# Side-chain requirements for a nanobody against a helical Telluria protein

A binder at this site must cover nonpolar helical surface while accommodating the acidic and basic side chains scattered around it. The target is a cytoplasmic protein from the Telluria group, possibly a single domain of it, and the binder is a 120-residue nanobody.

Target: MKTEVAQELSNQLSDILGQLDNSVRLVMENCKEEEFHSFREGIGKVMGALVLDVMEPLYATNPEVKPADYA

Starting nanobody: QVQLQESGGGLVQPGGSLRLSCTASESTLSILFRGWYRQISGKERELVARILVMIDDPDYSDSVKGRFTITRDNTKNTVYLQMNSLKRGDTAVYYCNALLVRDHQLTGIWGQGTQVTVSS

The two are predicted to dock like this:
Amino acid sequence: MKTEVAQELSNQLSDILGQLDNSVRLVMENCKEEEFHSFREGIGKVMGALVLDVMEPLYATNPEVKPADYA
Amino acid sequence: QVQLQESGGGLVQPGGSLRLSCTASESTLSILFRGWYRQISGKERELVARILVMIDDPDYSDSVKGRFTITRDNTKNTVYLQMNSLKRGDTAVYYCNALLVRDHQLTGIWGQGTQVTVSS
Repeated sequence: MKTEVAQELSNQLSDILGQLDNSVRLVMENCKEEEFHSFREGIGKVMGALVLDVMEPLYATNPEVKPADYA
Repeated sequence: QVQLQESGGGLVQPGGSLRLSCTASESTLSILFRGWYRQISGKERELVARILVMIDDPDYSDSVKGRFTITRDNTKNTVYLQMNSLKRGDTAVYYCNALLVRDHQLTGIWGQGTQVTVSS
């Protein structure tokens, strides 16, 4: 993948990951504990898949866009 | 700022067991993964085990499957690596790791490392 495209993808995917994290905080702060645990479990699976199945393969193909302290 | 502290390394005979501990200085919802990596002398750091924190879903490298187990204690912000049936090839510095989201970025946090030596 060309570096310009890989960098734009990395930025977009990082922003998506951040918004998913924010959604968990929204539910934690505003909803019942049982709703929070159910939502967090669902979002956790989505965030896990995003990192493992999309972001890690991108970093493997284009290491120049990998965050400095990433694994 | 999250900091990680490993403990539990040491010298053990082949076939023996050790349990490593990794305590995080604080709990945060933004931690996605906790895990263990190791560096065998002369080699690059490699994954040993990691756990997706939100759903307690572990993943292991092939070299340790069936021998090592990763677990969490949420009340102590601590992750454990139970290492059984240790082999000389498991000799390494073991590092704990947390992968978290900070400012919309994946960020890795690393411990200082603890030595595990398997020798008779």

All structures and binding outcomes here are computer predictions, and none is an experimental measurement. Each variant is made from, and compared with, the best design so far, called the reference. Numbering runs sequentially along each chain rather than following an antibody scheme, and residues belong to the nanobody unless marked as the target's.

## R50→K + H104→E + G108→R

R50 in CDR2 forms a salt bridge with target E56. In CDR3, H104 hydrogen-bonds to target D15, and G108 pairs backbone to backbone with target D69. The combination is predicted to be deleterious. K50 loses the bridge and E104 brings negative charge close to target D15. Either could outweigh the new contacts of R108 with target E56 and Y70.

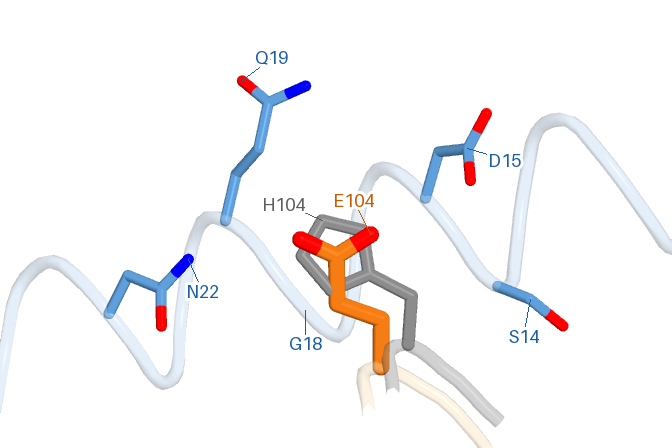
H104→E near target D15 and G18, with the old side chain gray, the new one orange and target residues blue. Throughout, dashed lines are the polar contacts of just the one model drawn; the discussion ignores those that don't recur across predictions.

## R50→Y

Here only the arginine paired with target E56 changes. The predicted effect is strongly deleterious. Tyrosine rests against target L52 but offers no positive charge. Since lysine also failed to make the bridge, both the charge and the reach of arginine probably matter.

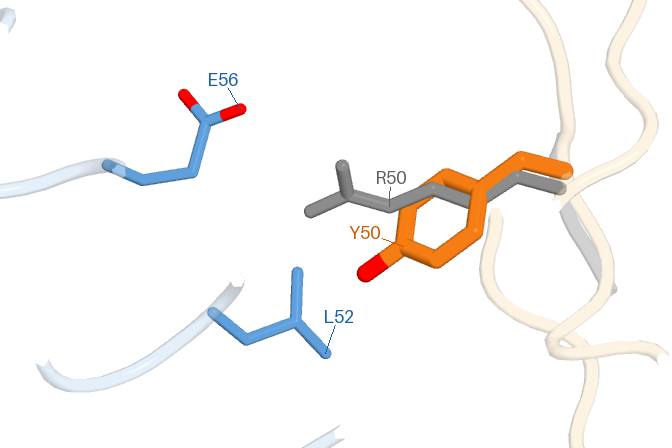
R50→Y with target L52 and E56.

## T107→S

T107 in CDR3 has no stable contact with the target, and serine is predicted to be neutral. It gains a hydrogen bond to target D69 while S30 loses one to target D21, changes that may offset each other.

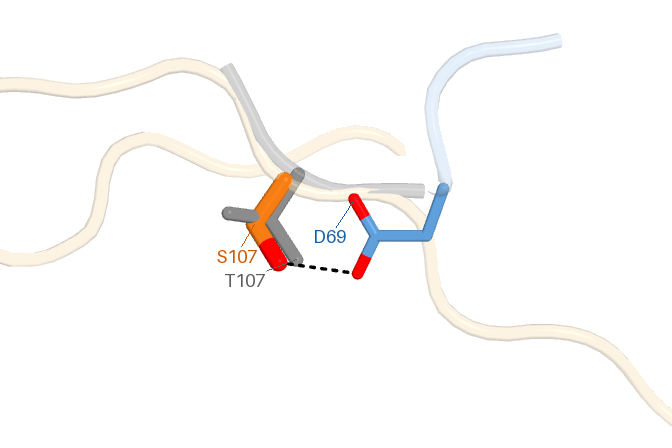
T107→S beside target D69.

## L52→T + I55→E + H104→N

In CDR2, L52 lies against target G48 and I55 against target E41 and K45, while H104 contacts target D15 and G18. Together the substitutions are predicted to be strongly deleterious. The new side chains make little or no contact, the nanobody shifts, and L29 leaves target M28, F36 and R40. Lost packing is a likely cause, though no single substitution can be blamed.

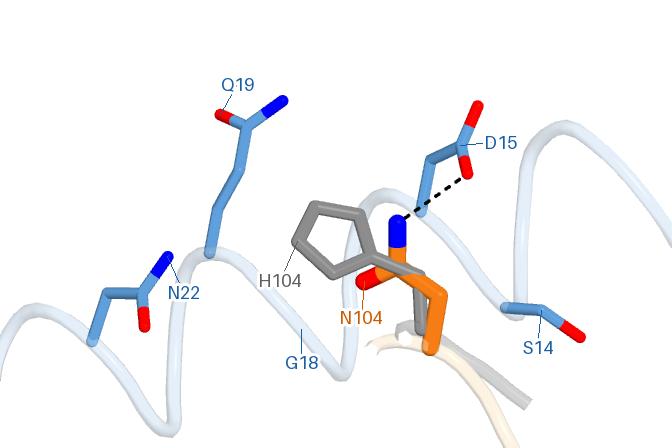
H104→N near target D15, G18 and Q19.

## L99→I

L99 in CDR3 sits against target Y70, in the C-terminal loop. Its isomer is predicted to be neutral. Isoleucine keeps that contact, suggesting that the branch point of the side chain matters little here.

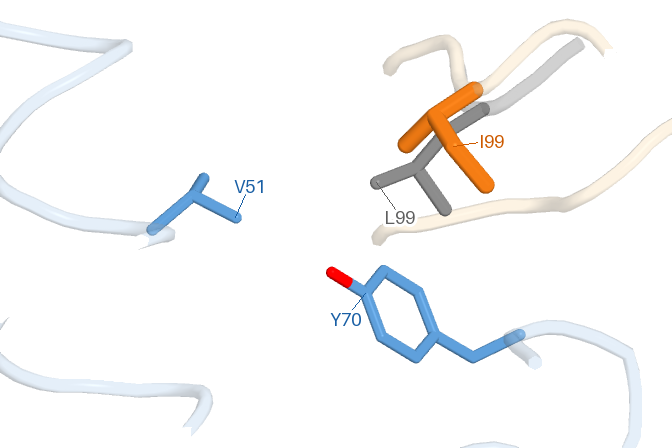
L99→I with target V51 and Y70.

## F33→L

F33 in CDR1 covers target V51 and L52. Leucine proves deleterious in the prediction. It reaches only target L52, so the broad phenyl ring seems necessary to span this nonpolar patch.

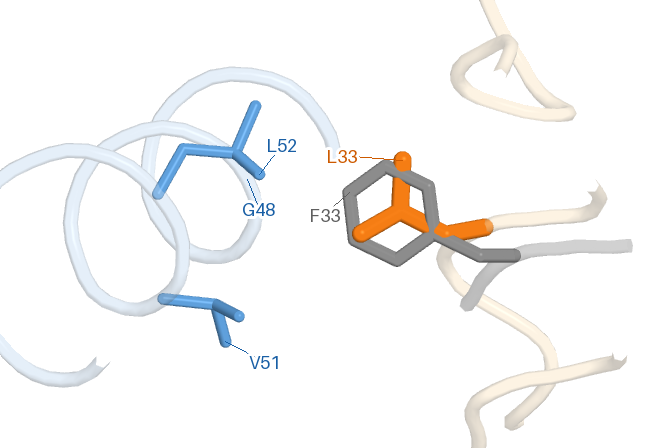
F33→L facing target G48, V51 and L52.

## I55→L

I55 leans on target E41 and K45. The exchange is predicted to be neutral. Leucine retains both contacts and adds target G44, apparently a close equivalent of the original packing.

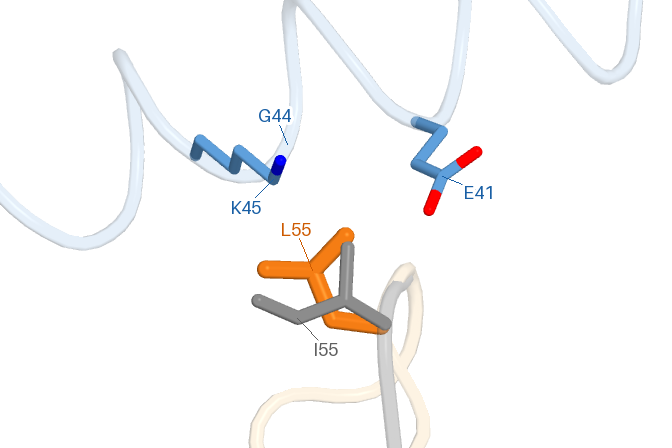
I55→L alongside target E41, G44 and K45.

## L32→I + I55→T + V101→I

L32 in CDR1 touches target M47, I55 target E41 and K45, and V101 in CDR3 target L17. This set is predicted to be beneficial and becomes the reference. I32 now spans target L17, M47 and V51, I101 extends to target D21, and the smaller T55 settles against target G44 and K45. Fuller coverage around target L17 is a plausible explanation, but the individual contributions are not separated.

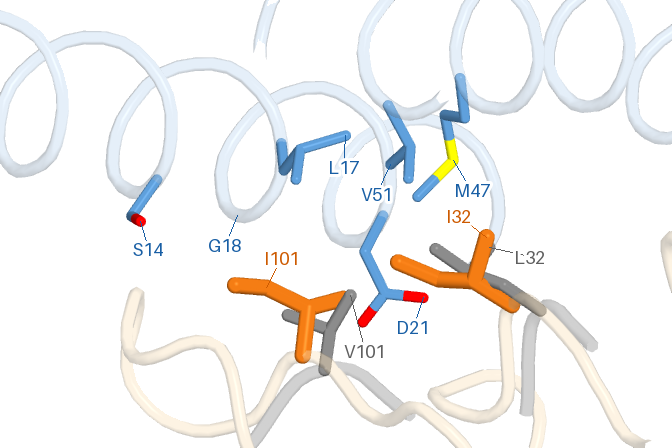
V101→I and L32→I around target L17, D21, M47 and V51.

## L52→N + D103→G

L52 packs against target G48, whereas D103 in CDR3 makes no lasting contact. The pair is predicted to be beneficial, and both substitutions are carried forward. N52 hydrogen-bonds to the backbone of target G44, where the absence of a side chain leaves the helix accessible. G103 only grazes target G18, but removing a carboxylate may help near an acidic surface. Either substitution could account for the gain.

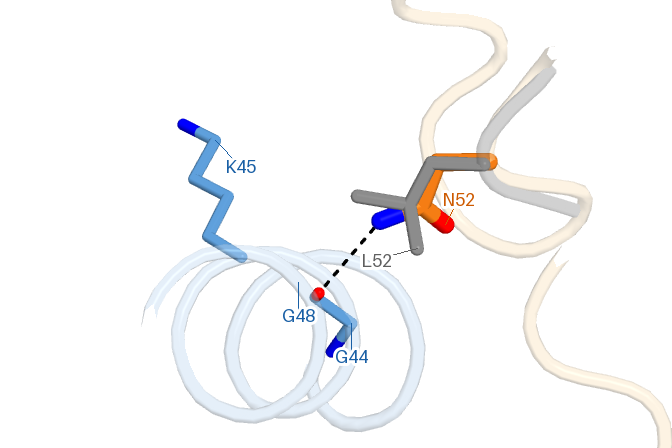
L52→N next to target G44, K45 and G48.

## T107→S in the updated reference

T107 still lacks a stable partner. Serine is again predicted to be neutral. This time it merely brushes target A68, consistent with a peripheral position.

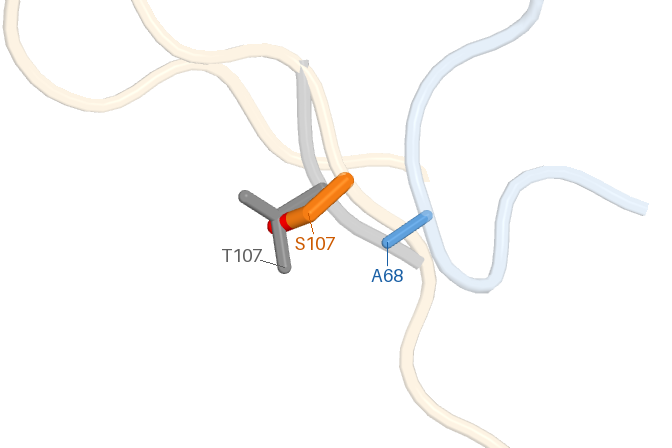
T107→S near target A68.

## L29→E + S30→W + F33→L

In CDR1, L29 touches target M28, S30 hydrogen-bonds to target R25, and F33 covers target G48, V51 and L52. The prediction is strongly deleterious. W30 makes extensive contacts, from target D21 to M47, but the binder moves, E29 finds no partner and N52 loses its hydrogen bond. Tryptophan may wedge the loop out of place, although F33→L was already unfavorable alone.

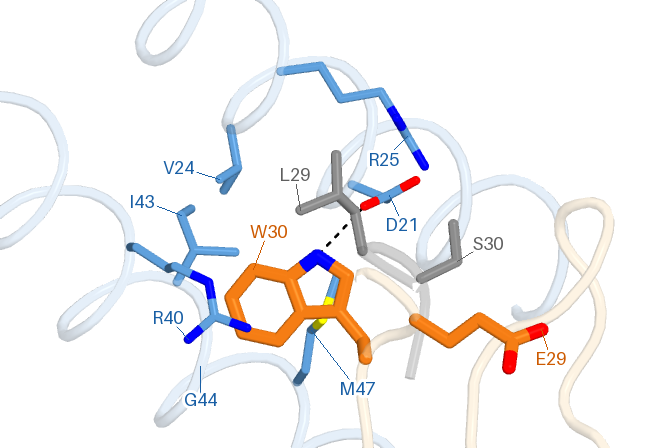
S30→W and L29→E among target D21, V24, R25, R40 and M47.

## L29→V

L29 rests on target M28. Shortening it to valine is predicted to be neutral. V29 touches target R25 instead, so the methionine contact appears replaceable.

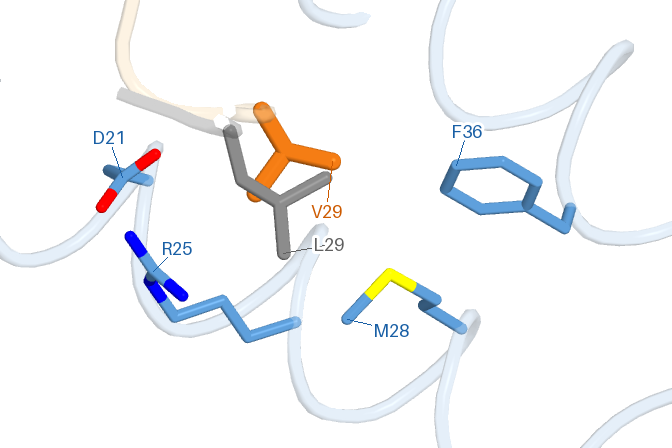
L29→V near target R25 and M28.

## F33→Y + N52→D + V53→P

F33 covers the patch around target V51, while N52 hydrogen-bonds to the backbone of target G44, and the backbone of V53 in CDR2 to target R40. A strongly deleterious effect is predicted. The nanobody repositions, leaving Y33 and D52 without stable contacts and P53 against target G48 and L52. Aspartate cannot donate the hydrogen bond that asparagine did, and proline restricts the loop, but their effects cannot be separated from that of the added hydroxyl.

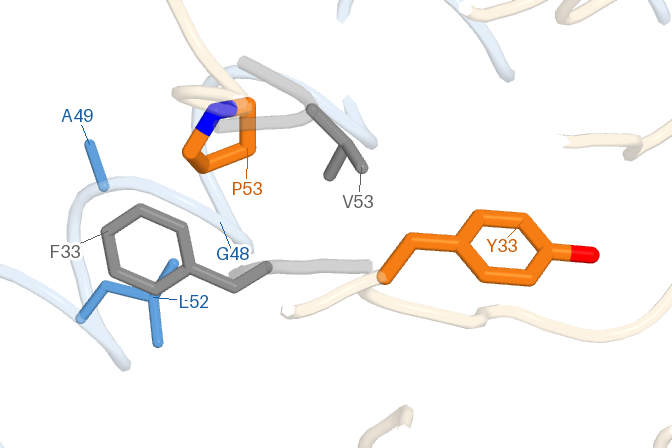
V53→P and F33→Y near target G48, A49 and L52, with the old binder superimposed on the new pose.

## N52→Q + L99→M + I101→M

N52 bonds to the backbone of target G44, L99 touches target Y70, and I101 touches target L17 and D21. These substitutions are predicted to be strongly deleterious. All of those contacts survive, so they do not explain the result. Longer, more flexible side chains may fit less snugly, as lost contacts from F33, Y37 and M54 suggest.

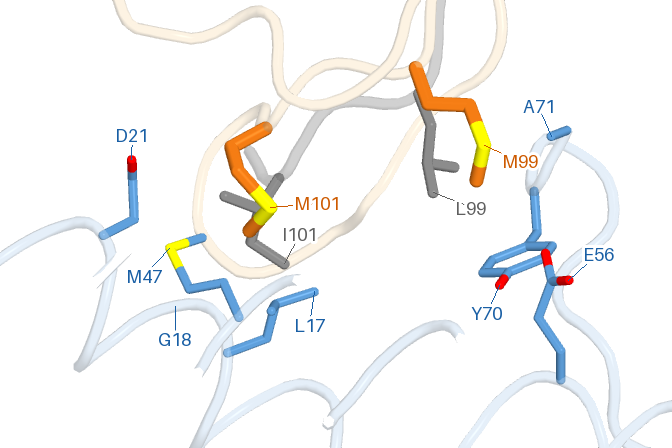
I101→M and L99→M with target L17, D21, Y70 and A71.

## M54→R

M54 in CDR2 lies along target R40, I43, G44 and M47. Arginine is predicted to be neutral. It preserves most of the packing and forms a salt bridge with target D21, a gain perhaps cancelled by repulsion from target R40.

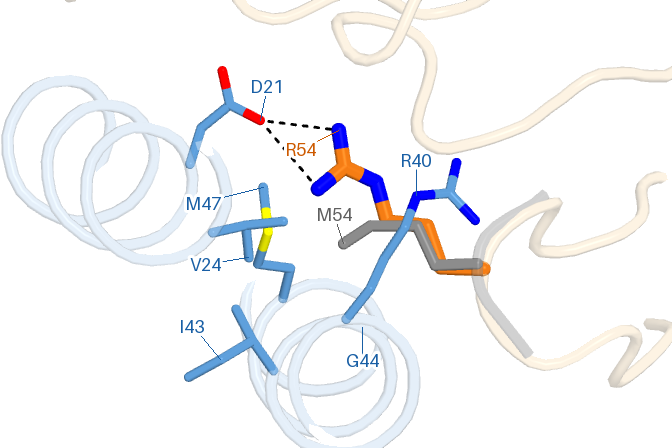
M54→R amid target D21, R40, G44 and M47.

## S30→G

S30 hydrogen-bonds to target R25. Removing its side chain is predicted to be beneficial, and this variant becomes the reference. The backbone of G30 now bonds to target D21, and that of L29 to target R25. Glycine's small size and conformational freedom probably let CDR1 fit more closely against the helix.

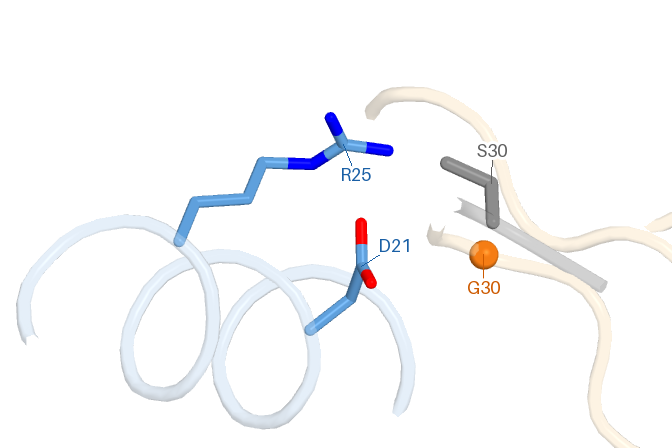
S30→G beside target D21 and R25.

## F33→I

F33 still spans target G48, V51 and L52. The substitution is strongly deleterious in the model. Isoleucine scarcely reaches target L52, the binder shifts, and the backbone hydrogen bonds of L29 and G30 disappear. As with leucine, hydrophobicity without the ring's shape seems insufficient.

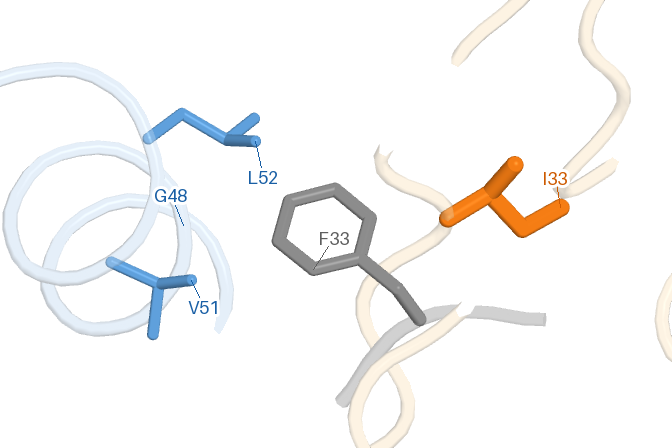
F33→I opposite target G48, V51 and L52.

## L99→Y

L99 now contacts both target V51 and Y70. Tyrosine is predicted to be strongly deleterious. It hydrogen-bonds to target E56 and touches target V51 and A71, but leaves target Y70, and CDR1 again loses its backbone bonds. Because isoleucine was tolerated, the ring may simply be too bulky.

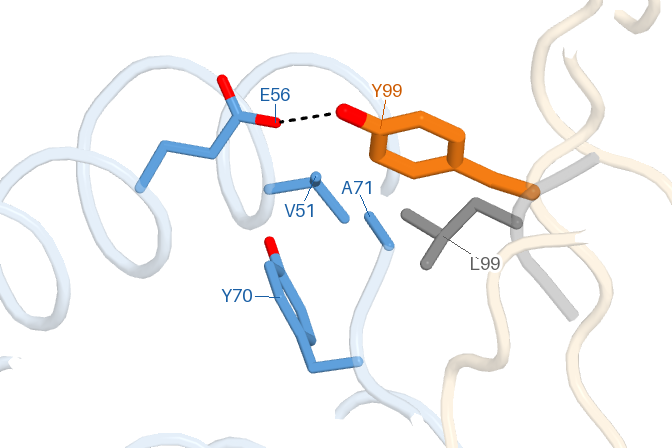
L99→Y among target V51, E56, Y70 and A71.

## L29→P

L29 packs against target R25 and M28, and its backbone bonds to target R25. Proline is predicted to be neutral. It hardly touches target R25, and G30 loses its bond to target D21. The contacts do not explain this tolerance, which cautions against crediting those bonds alone for the benefit of S30→G.

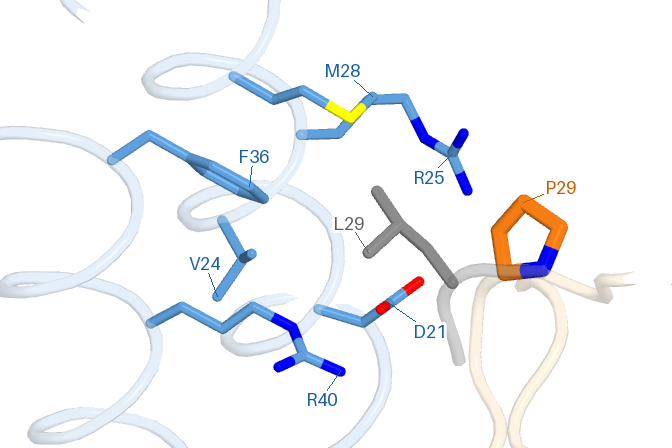
L29→P near target D21, R25 and M28.

## The resulting design

The best design overall carries S30→G + L32→I + L52→N + I55→T + V101→I + D103→G. Its interface is modelled with confidence, and it is predicted to bind far better than the starting nanobody.

Final nanobody: QVQLQESGGGLVQPGGSLRLSCTASESTLGIIFRGWYRQISGKERELVARINVMTDDPDYSDSVKGRFTITRDNTKNTVYLQMNSLKRGDTAVYYCNALLIRGHQLTGIWGQGTQVTVSS

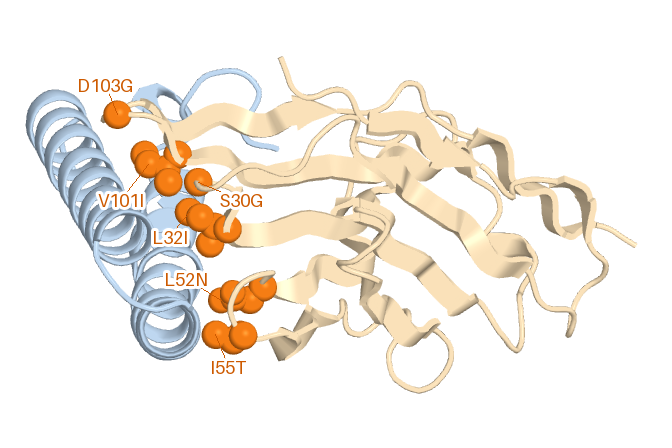
The final complex, with the target pale blue, the binder pale orange and side chains that differ from the start shown as orange spheres.

## What the predictions favor at this site

The clearest preferences are for phenylalanine at binder position 33, covering target G48, V51 and L52, and arginine at 50, paired with target E56. Glycine is favored at 30, next to target D21, and a branched aliphatic residue at 99, against target Y70.

Isoleucines at 32 and 101 around target L17, asparagine at 52 bonded to the backbone of target G44, threonine at 55 and glycine at 103 are supported only as parts of combinations. L106 and framework residues Y37 and W110 contact the target's C-terminal loop but were never varied. Positions 29, 54, 55 and 107 tolerate some substitution.

The predictions argue against aliphatic replacements at 33, loss of the arginine at 50 and tyrosine at 99. Evidence from combinations also discourages tryptophan at 30, an acid at 104 facing target D15, and lengthening 52, 99 and 101 together. Throughout, a new contact counts for little if it disturbs the fit of the other loops.